# Reading an Arginine-Rich Surface: A Minibinder Against an HPF/RaiA Family Protein

The surface in question has two parts. One is a stretch of β-strand, running roughly from Leu62 to Glu76, with nonpolar side chains such as Leu67, Met73 and Leu74 set among polar ones. The other is a helix that carries a row of arginines, Arg92, Arg96, Arg99 and Arg103, with Leu100 between them. The target is an HPF/RaiA family ribosome-associated protein from a Planctomycetota bacterium; proteins of this family are known for binding ribosomes. The binder is an 80-residue minibinder.

Structures and binding effects here are all computed estimates, and only experiments could confirm them.

Each round changes one or two binder residues in the best design so far, called the reference. A change is carried forward only if the result is predicted to bind better.

Target sequence: MQENTMDIRIITRHLERTQELVDLATRRAGFAFARFDALVRGLEIRLDDTNGPRGGQGIACLARVHLANGGSMLVEASASSPEEGIARSISRLSGRVRRLATRRHEH

Starting binder: NEREIVFPVDGDPKREEVKELIRKIRDFLLKIADIEDVELVERLLLEAERKYEDEAKSLGYSEVDMVLYDGEINVDLPKR

## 1. Round 1: P78E

The change replaces Pro78, in a loop near the binder's C-terminus, with an acid. The starting design has no reliably predicted placement on the target, so the contacts of Pro78 cannot be stated. When P78E is introduced into the reference, predicted binding declines. The variant is not placed reliably either, so the contacts offer no explanation. The starting design remains the reference.

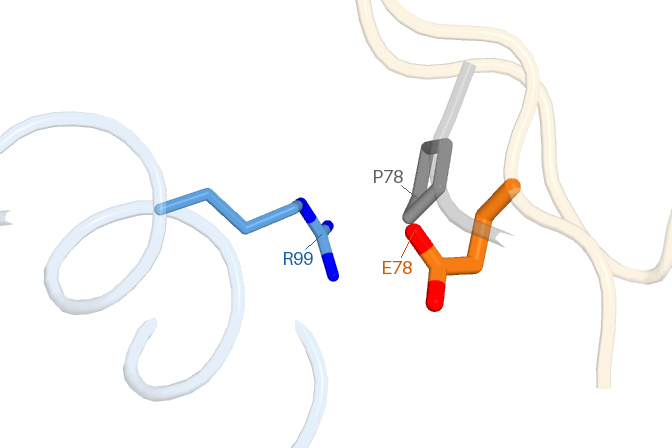
P78E, with the old side chain in gray, the new one in orange and the target's Arg99 in blue. Only one of the repeated predictions is pictured each time, with dashes for its possible hydrogen bonds; the text goes by what most predictions agree on, which may be fewer bonds.

## 2. Round 2: D65E

Asp65 lies in the binder's second strand, and its contacts are equally uncertain. The change keeps the negative charge and lengthens the side chain by one carbon. The D65E variant is likely to bind the target far more avidly than the reference. The complex now has a confident predicted placement, in which Glu65 packs against the target's Arg96 and Arg99 and forms a salt bridge with Arg99. The longer acid probably reaches the arginines better. D65E becomes the reference.

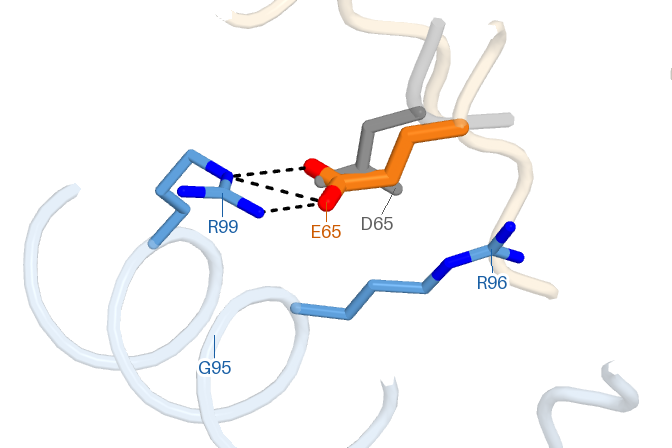
D65E beside the target's Arg96 and Arg99.

## 3. Round 3: V64A and E65N

Two neighbors change together. Val64, in a loop, makes a hydrogen bond to the target's Arg96 through its backbone, and Glu65 holds Arg96 and Arg99 as before. V64A trims a side chain, while E65N swaps the acid for a shorter, neutral amide. The pair yields a binder that, compared to the reference, is predicted to grip the target far less firmly. Confidence in the placement is lost, and new contacts cannot be read. Losing the charge at 65 is a likely contributor, but the pair does not separate the two effects. The reference stands.

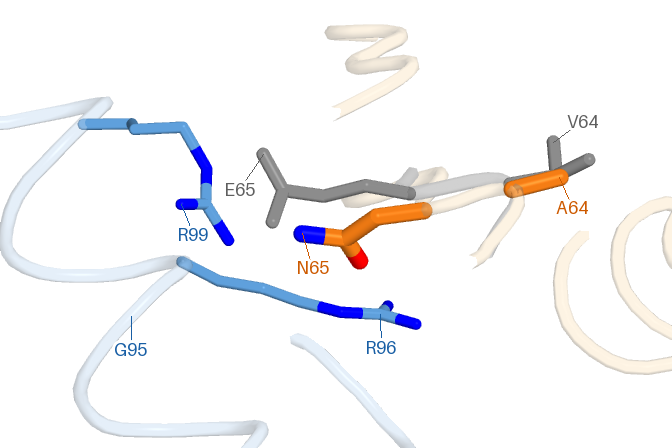
V64A and E65N, laid onto the earlier design's pose, near the target's Arg96 and Arg99.

## 4. Round 4: P8E

Pro8, in the first strand, packs against the target's Arg103. The change puts an acid there. When P8E is introduced into the reference, predicted binding declines. Glu8 still packs against Arg103 but shows no salt bridge with it. Elsewhere, the binder's Glu63 gains a salt bridge with Arg99, while the backbone bond from Val64 to Arg96 disappears. That lost bond may account for part of the decline. The reference is unchanged.

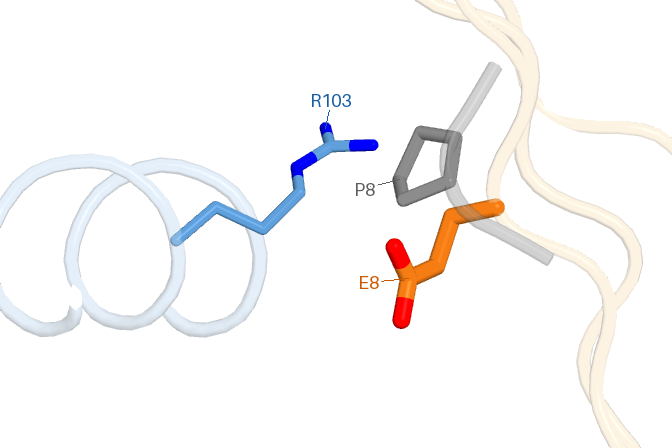
P8E facing the target's Arg103.

## 5. Round 5: P78A

Position 78 returns, now in a reference whose placement is confident: Pro78 packs against the target's Arg99. Alanine is smaller and also nonpolar. The P78A variant is likely to bind the target far less avidly than the reference. Its placement becomes uncertain, and the Arg99 contact can no longer be seen. One modest contact hardly explains so large a drop. Pro78 stays.

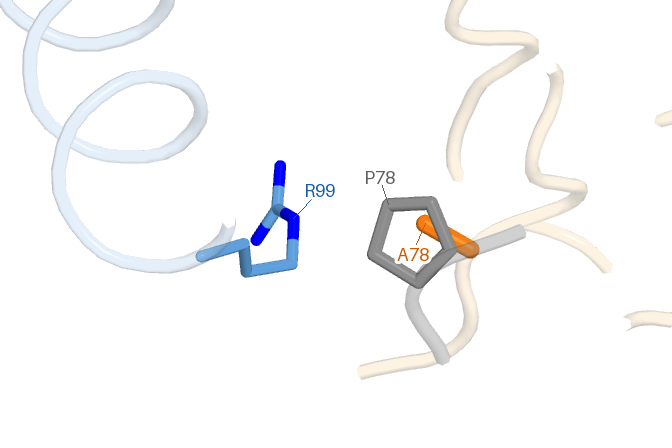
P78A near the target's Arg99.

## 6. Round 6: E65Q

Glu65 packs against Arg96 and Arg99 and is salt-bridged to Arg99. Glutamine has nearly the same size and shape but no charge, which makes this a clean test. E65Q yields a binder that, compared to the reference, is predicted to grip the target far less firmly. No dependable contact remains at this position. The negative charge itself therefore appears to matter beside these arginines. Glu65 is kept.

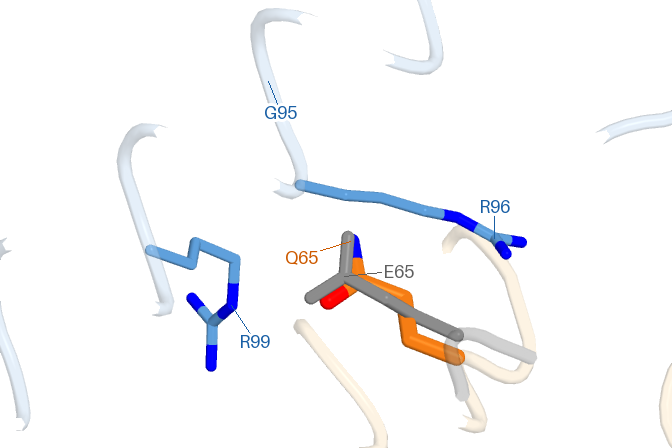
E65Q beside the target's Arg96 and Arg99.

## 7. Round 7: R50Y

Arg50, in the second helix, packs against the target's Glu76 and forms a salt bridge with it. Tyrosine offers an aromatic ring and a hydroxyl, but no positive charge. When R50Y is introduced into the reference, predicted binding declines. Tyr50 keeps a hydrogen bond to Glu76, and Glu63 gains a salt bridge with Arg99. The likely cost is the lost charge pairing with Glu76. Arg50 stays in the reference.

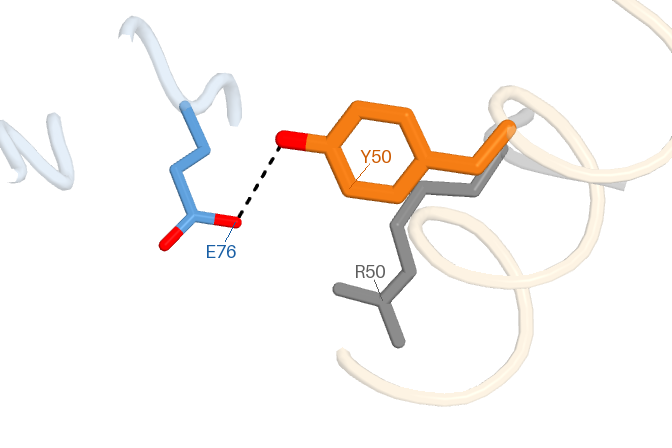
R50Y facing the target's Glu76.

## 8. Round 8: P78E

The change from the first round is repeated in the new reference, where Pro78 packs against Arg99. On charge alone, an acid might seem welcome there. The P78E variant is likely to bind the target far less avidly than the reference. The placement is no longer confident, and no salt bridge to Arg99 can be claimed. An added negative charge evidently does not make up for the loss of proline in the model. The reference holds.

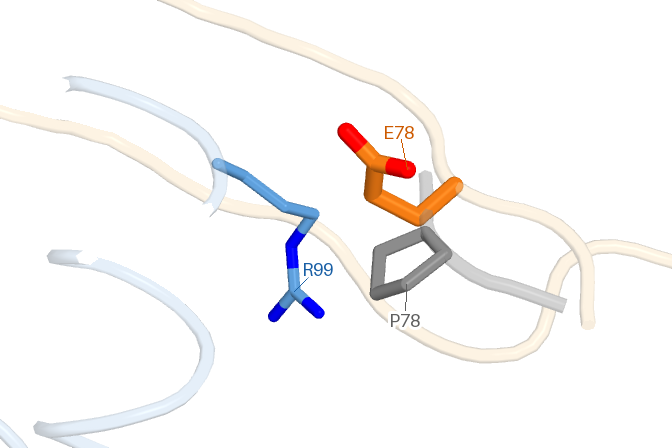
P78E near the target's Arg99, in the newer reference.

## 9. Round 9: D70Y

Asp70 sits in a loop after the second strand, in only slight contact with the target's Asn69. The change brings in a large aromatic side chain. D70Y yields a binder that, compared to the reference, is predicted to grip the target far less firmly. The model no longer settles on a placement. Tyrosine's bulk may not fit here, though the slight original contact does not explain the size of the effect. Asp70 stays.

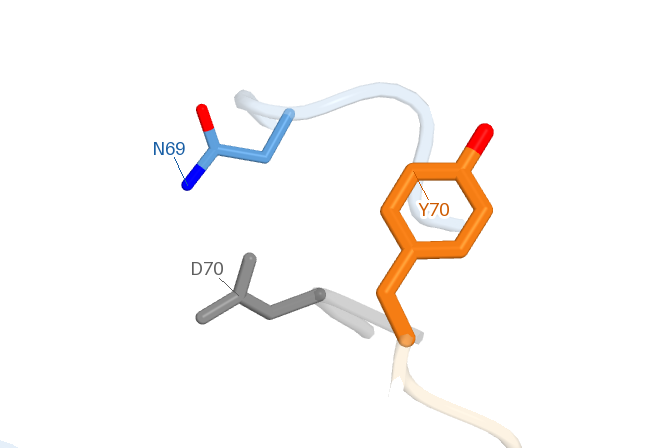
D70Y, laid onto the earlier design's pose, beside the target's Asn69.

## 10. Round 10: E65D and L68K

E65D restores the shorter acid of the starting design. L68K places a positive charge in the second strand, where Leu68 pairs with the target's Ser72, backbone to backbone. When both changes are introduced into the reference, predicted binding declines sharply, and neither residue has a dependable contact. E65D alone would simply undo the second round, so it is enough to expect a large loss. The effect of L68K remains unknown. Neither is carried forward.

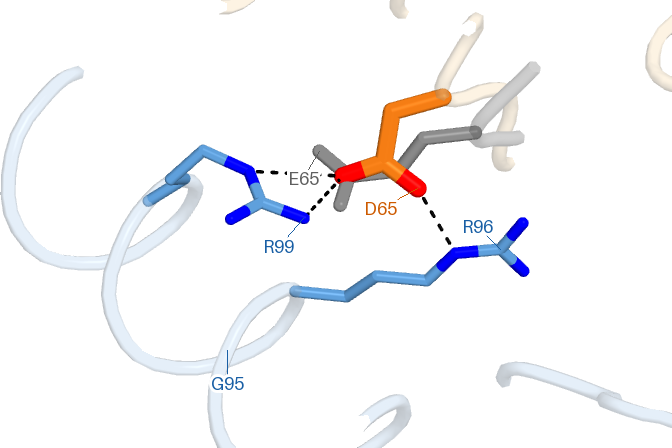
E65D beside the target's Arg96 and Arg99.

## 11. Round 11: P78M

Pro78 again packs against Arg99. Methionine is nonpolar, longer and more flexible. The P78M variant is likely to bind the target far less avidly than the reference, and its placement is uncertain. Small, acidic and long nonpolar replacements have now all been tried, so neither size nor charge alone accounts for the preference. Proline's rigidity is a possible reason. The reference is unchanged.

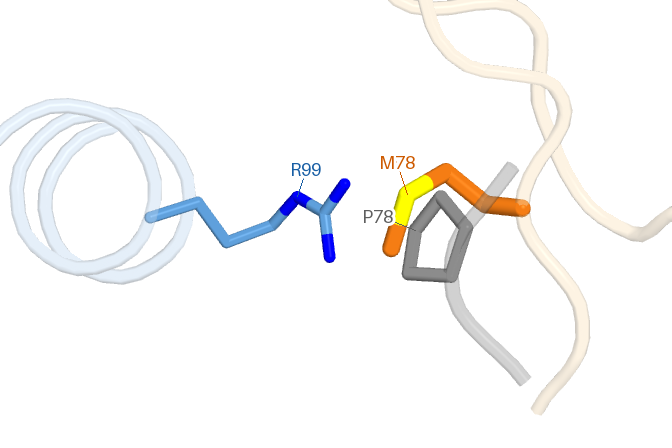
P78M near the target's Arg99.

## 12. Round 12: V67F

Val67, in the second strand, packs against the target's Met73 and Arg96. Phenylalanine is larger and aromatic. V67F yields a binder that, compared to the reference, is predicted to grip the target more firmly. Phe67 packs against Met73 and Leu100. Glu42 now packs against Leu74 and Glu63 gains a salt bridge with Arg99, while a backbone bond from Met66 to Arg96 is lost. The larger ring probably covers more nonpolar surface. V67F joins the reference.

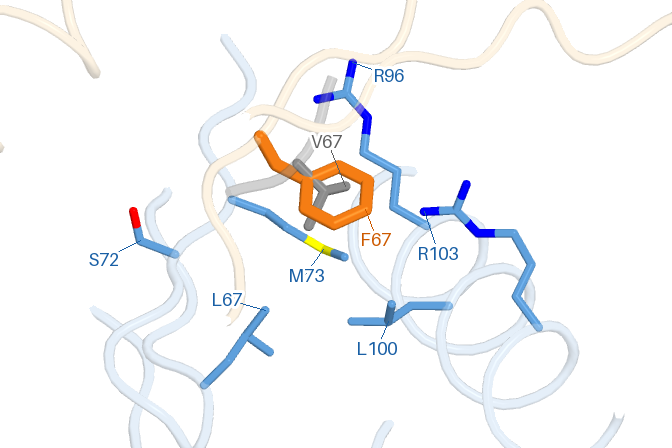
V67F among the target's Met73, Arg96 and Leu100.

## 13. Round 13: E42Y and E63D

Both changes affect acids. Glu42, in the second helix, forms a salt bridge with Arg64, a hydrogen bond to Ser72 and a packing contact with Leu74. Glu63, in a loop, forms salt bridges with Arg92, Arg96 and Arg99. E42Y removes a charge; E63D keeps one on a shorter side chain. When the pair is introduced into the reference, predicted binding declines sharply, with no reliable placement. Weaker pairing with the arginines is a plausible cause, but the two shares cannot be told apart. Both glutamates stay.

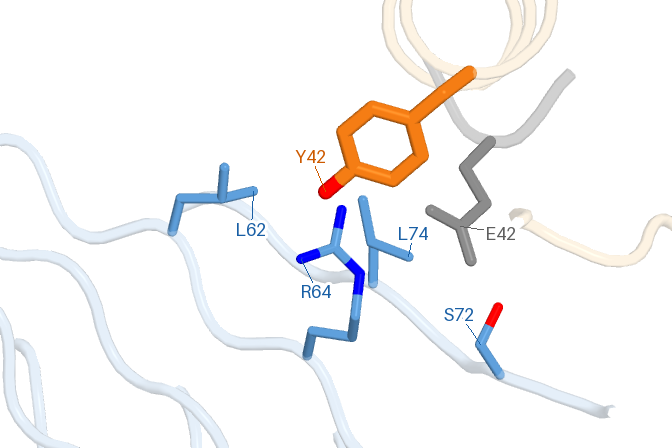
E42Y, laid onto the earlier design's pose, near the target's Arg64, Ser72 and Leu74.

## 14. Round 14: E65W and Y69E

E65W replaces the acid that packs against Arg96 and bridges to Arg99. Y69E replaces a second-strand tyrosine that packs against Leu39, Leu67, Asn69, Leu100 and Arg104 and hydrogen-bonds to Asn69. The double variant is likely to bind the target far less avidly than the reference, and its contacts cannot be read with confidence. An acid suits the leucines around Tyr69 poorly, and tryptophan lacks the charge of Glu65. Either could be responsible. The reference stands.

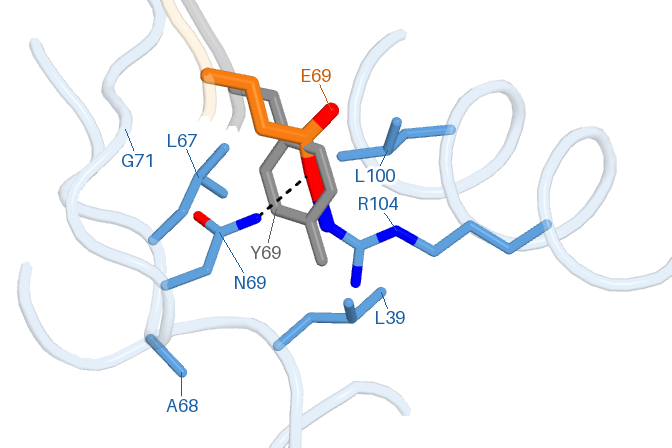
Y69E among the target's Leu39, Leu67, Asn69, Leu100 and Arg104.

## 15. Round 15: P8E and D76F

P8E returns, now with a partner. Pro8 packs against Arg103, and Asp76, in the third strand, grazes Arg99. D76F replaces that acid with an aromatic ring. Together they yield a binder that, compared to the reference, is predicted to grip the target more firmly. Glu8 only grazes Arg103, whereas Phe76 packs against Arg99, Leu100 and Arg103. Glu42 also packs against Arg64, and the Val64 backbone bond to Arg96 is lost. P8E alone fared worse in an earlier reference, so Phe76 is the likelier source of the gain, though this is not isolated. Both changes enter the reference.

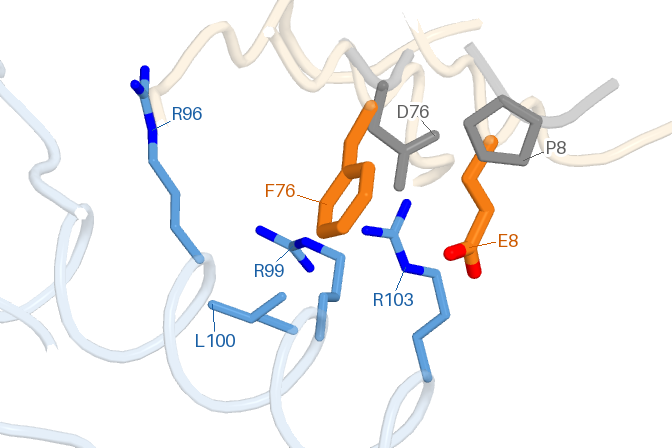
P8E and D76F near the target's Arg99, Leu100 and Arg103.

## 16. Round 16: L46Y and E49I

Both residues lie in the second helix. Leu46 packs against the target's Leu74, Val75 and Glu76, and Glu49 forms a salt bridge with Arg96. L46Y brings in a larger, more polar side chain; E49I removes a charge. When both are introduced into the reference, predicted binding declines sharply, and the placement loses its certainty. The loss of the charge facing Arg96 may contribute, but the pair leaves each share open. Leu46 and Glu49 stay.

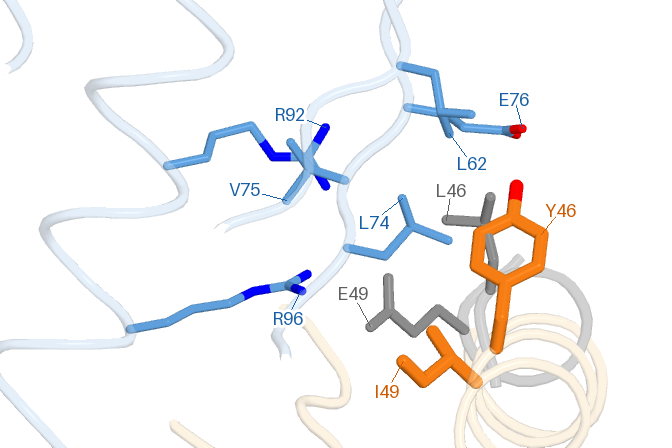
L46Y and E49I near the target's Leu74, Val75, Glu76 and Arg96.

## 17. Round 17: N74Q

Asn74, in the third strand, hydrogen-bonds to the target's Arg103. Glutamine carries the same amide on a longer side chain. The N74Q variant is likely to bind the target about as well as the reference. Gln74 has no lasting contact with the target, which suggests that the original bond adds little. The reference keeps Asn74.

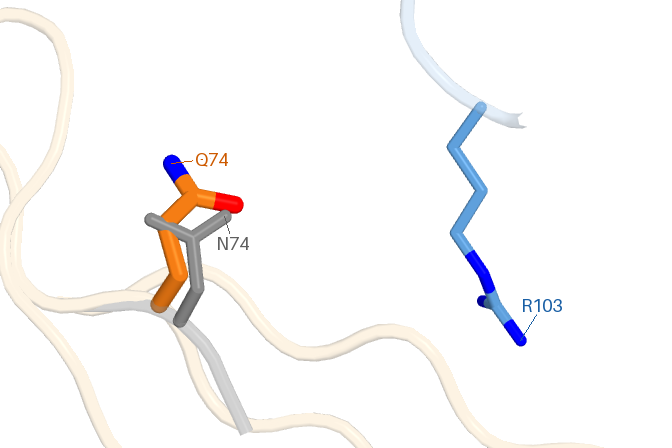
N74Q near the target's Arg103.

## 18. Round 18: E53R

Glu53, in the second helix, has no lasting contact with the target. The change reverses its charge. E53R yields a binder that, compared to the reference, is predicted to grip the target just as firmly. Arg53 makes no lasting contact either, which fits the neutral result. Salt bridges from Glu63 to Arg96 and Arg99 are no longer seen, yet no predicted cost follows. The reference keeps Glu53.

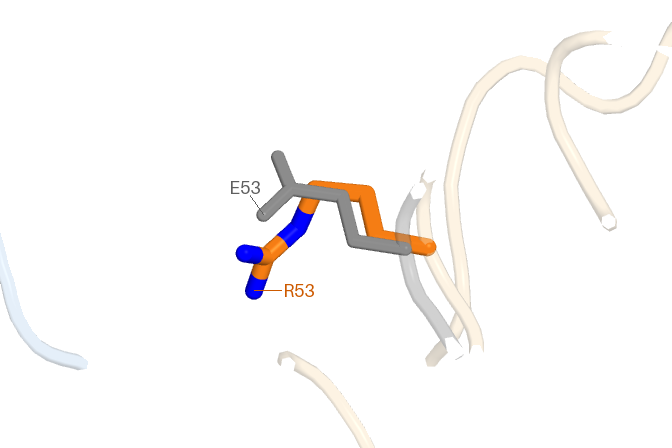
E53R, with no target residue close enough to be drawn.

## The best design

The strongest predicted binder is the design from the fifteenth round. It carries P8E, D65E, V67F and D76F, and it is predicted to bind far better than the starting design.

Final binder: NEREIVFEVDGDPKREEVKELIRKIRDFLLKIADIEDVELVERLLLEAERKYEDEAKSLGYSEVEMFLYDGEINVFLPKR

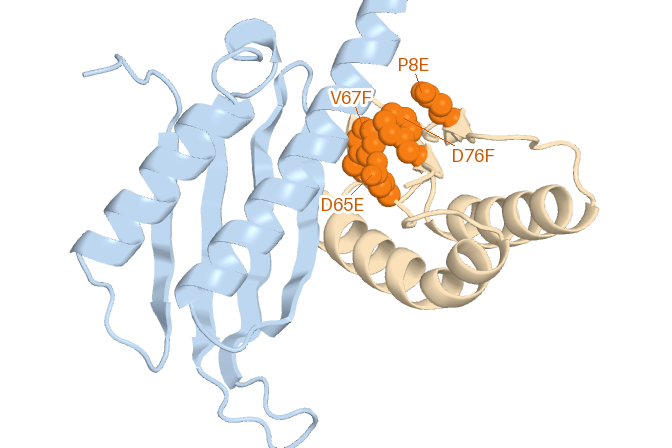
The whole complex, with the target in pale blue, the binder in pale orange and the side chains that differ from the start as orange spheres.

## What this target wants from a binder

The predictions favor acids facing the arginine-bearing helix. Position 65 is the clearest case: it needs both the charge and the length of glutamate, since aspartate and glutamine each fare far worse. Glu42, Glu49 and Glu63 pair with other arginines and are best kept, though each was tested only alongside a second change. At position 50 the need is reversed: arginine, facing Glu76, is favored over tyrosine.

Between the charges, the surface takes nonpolar and aromatic side chains. Phenylalanine at 67 is favored over valine, and phenylalanine at 76 probably helps, although it arrived with P8E. Leu46 and Tyr69 also cover nonpolar surface, but their replacements were never tested alone.

Pro78 should be left in place, since alanine, methionine and glutamate all fare worse, and so should Asp70, where tyrosine does. The contacts explain neither preference fully. Positions 53 and 74 tolerate the changes tried.

What to avoid is neutralizing or shortening Glu65, or assuming that any acid near an arginine will help: P78E and P8E alone both fare worse.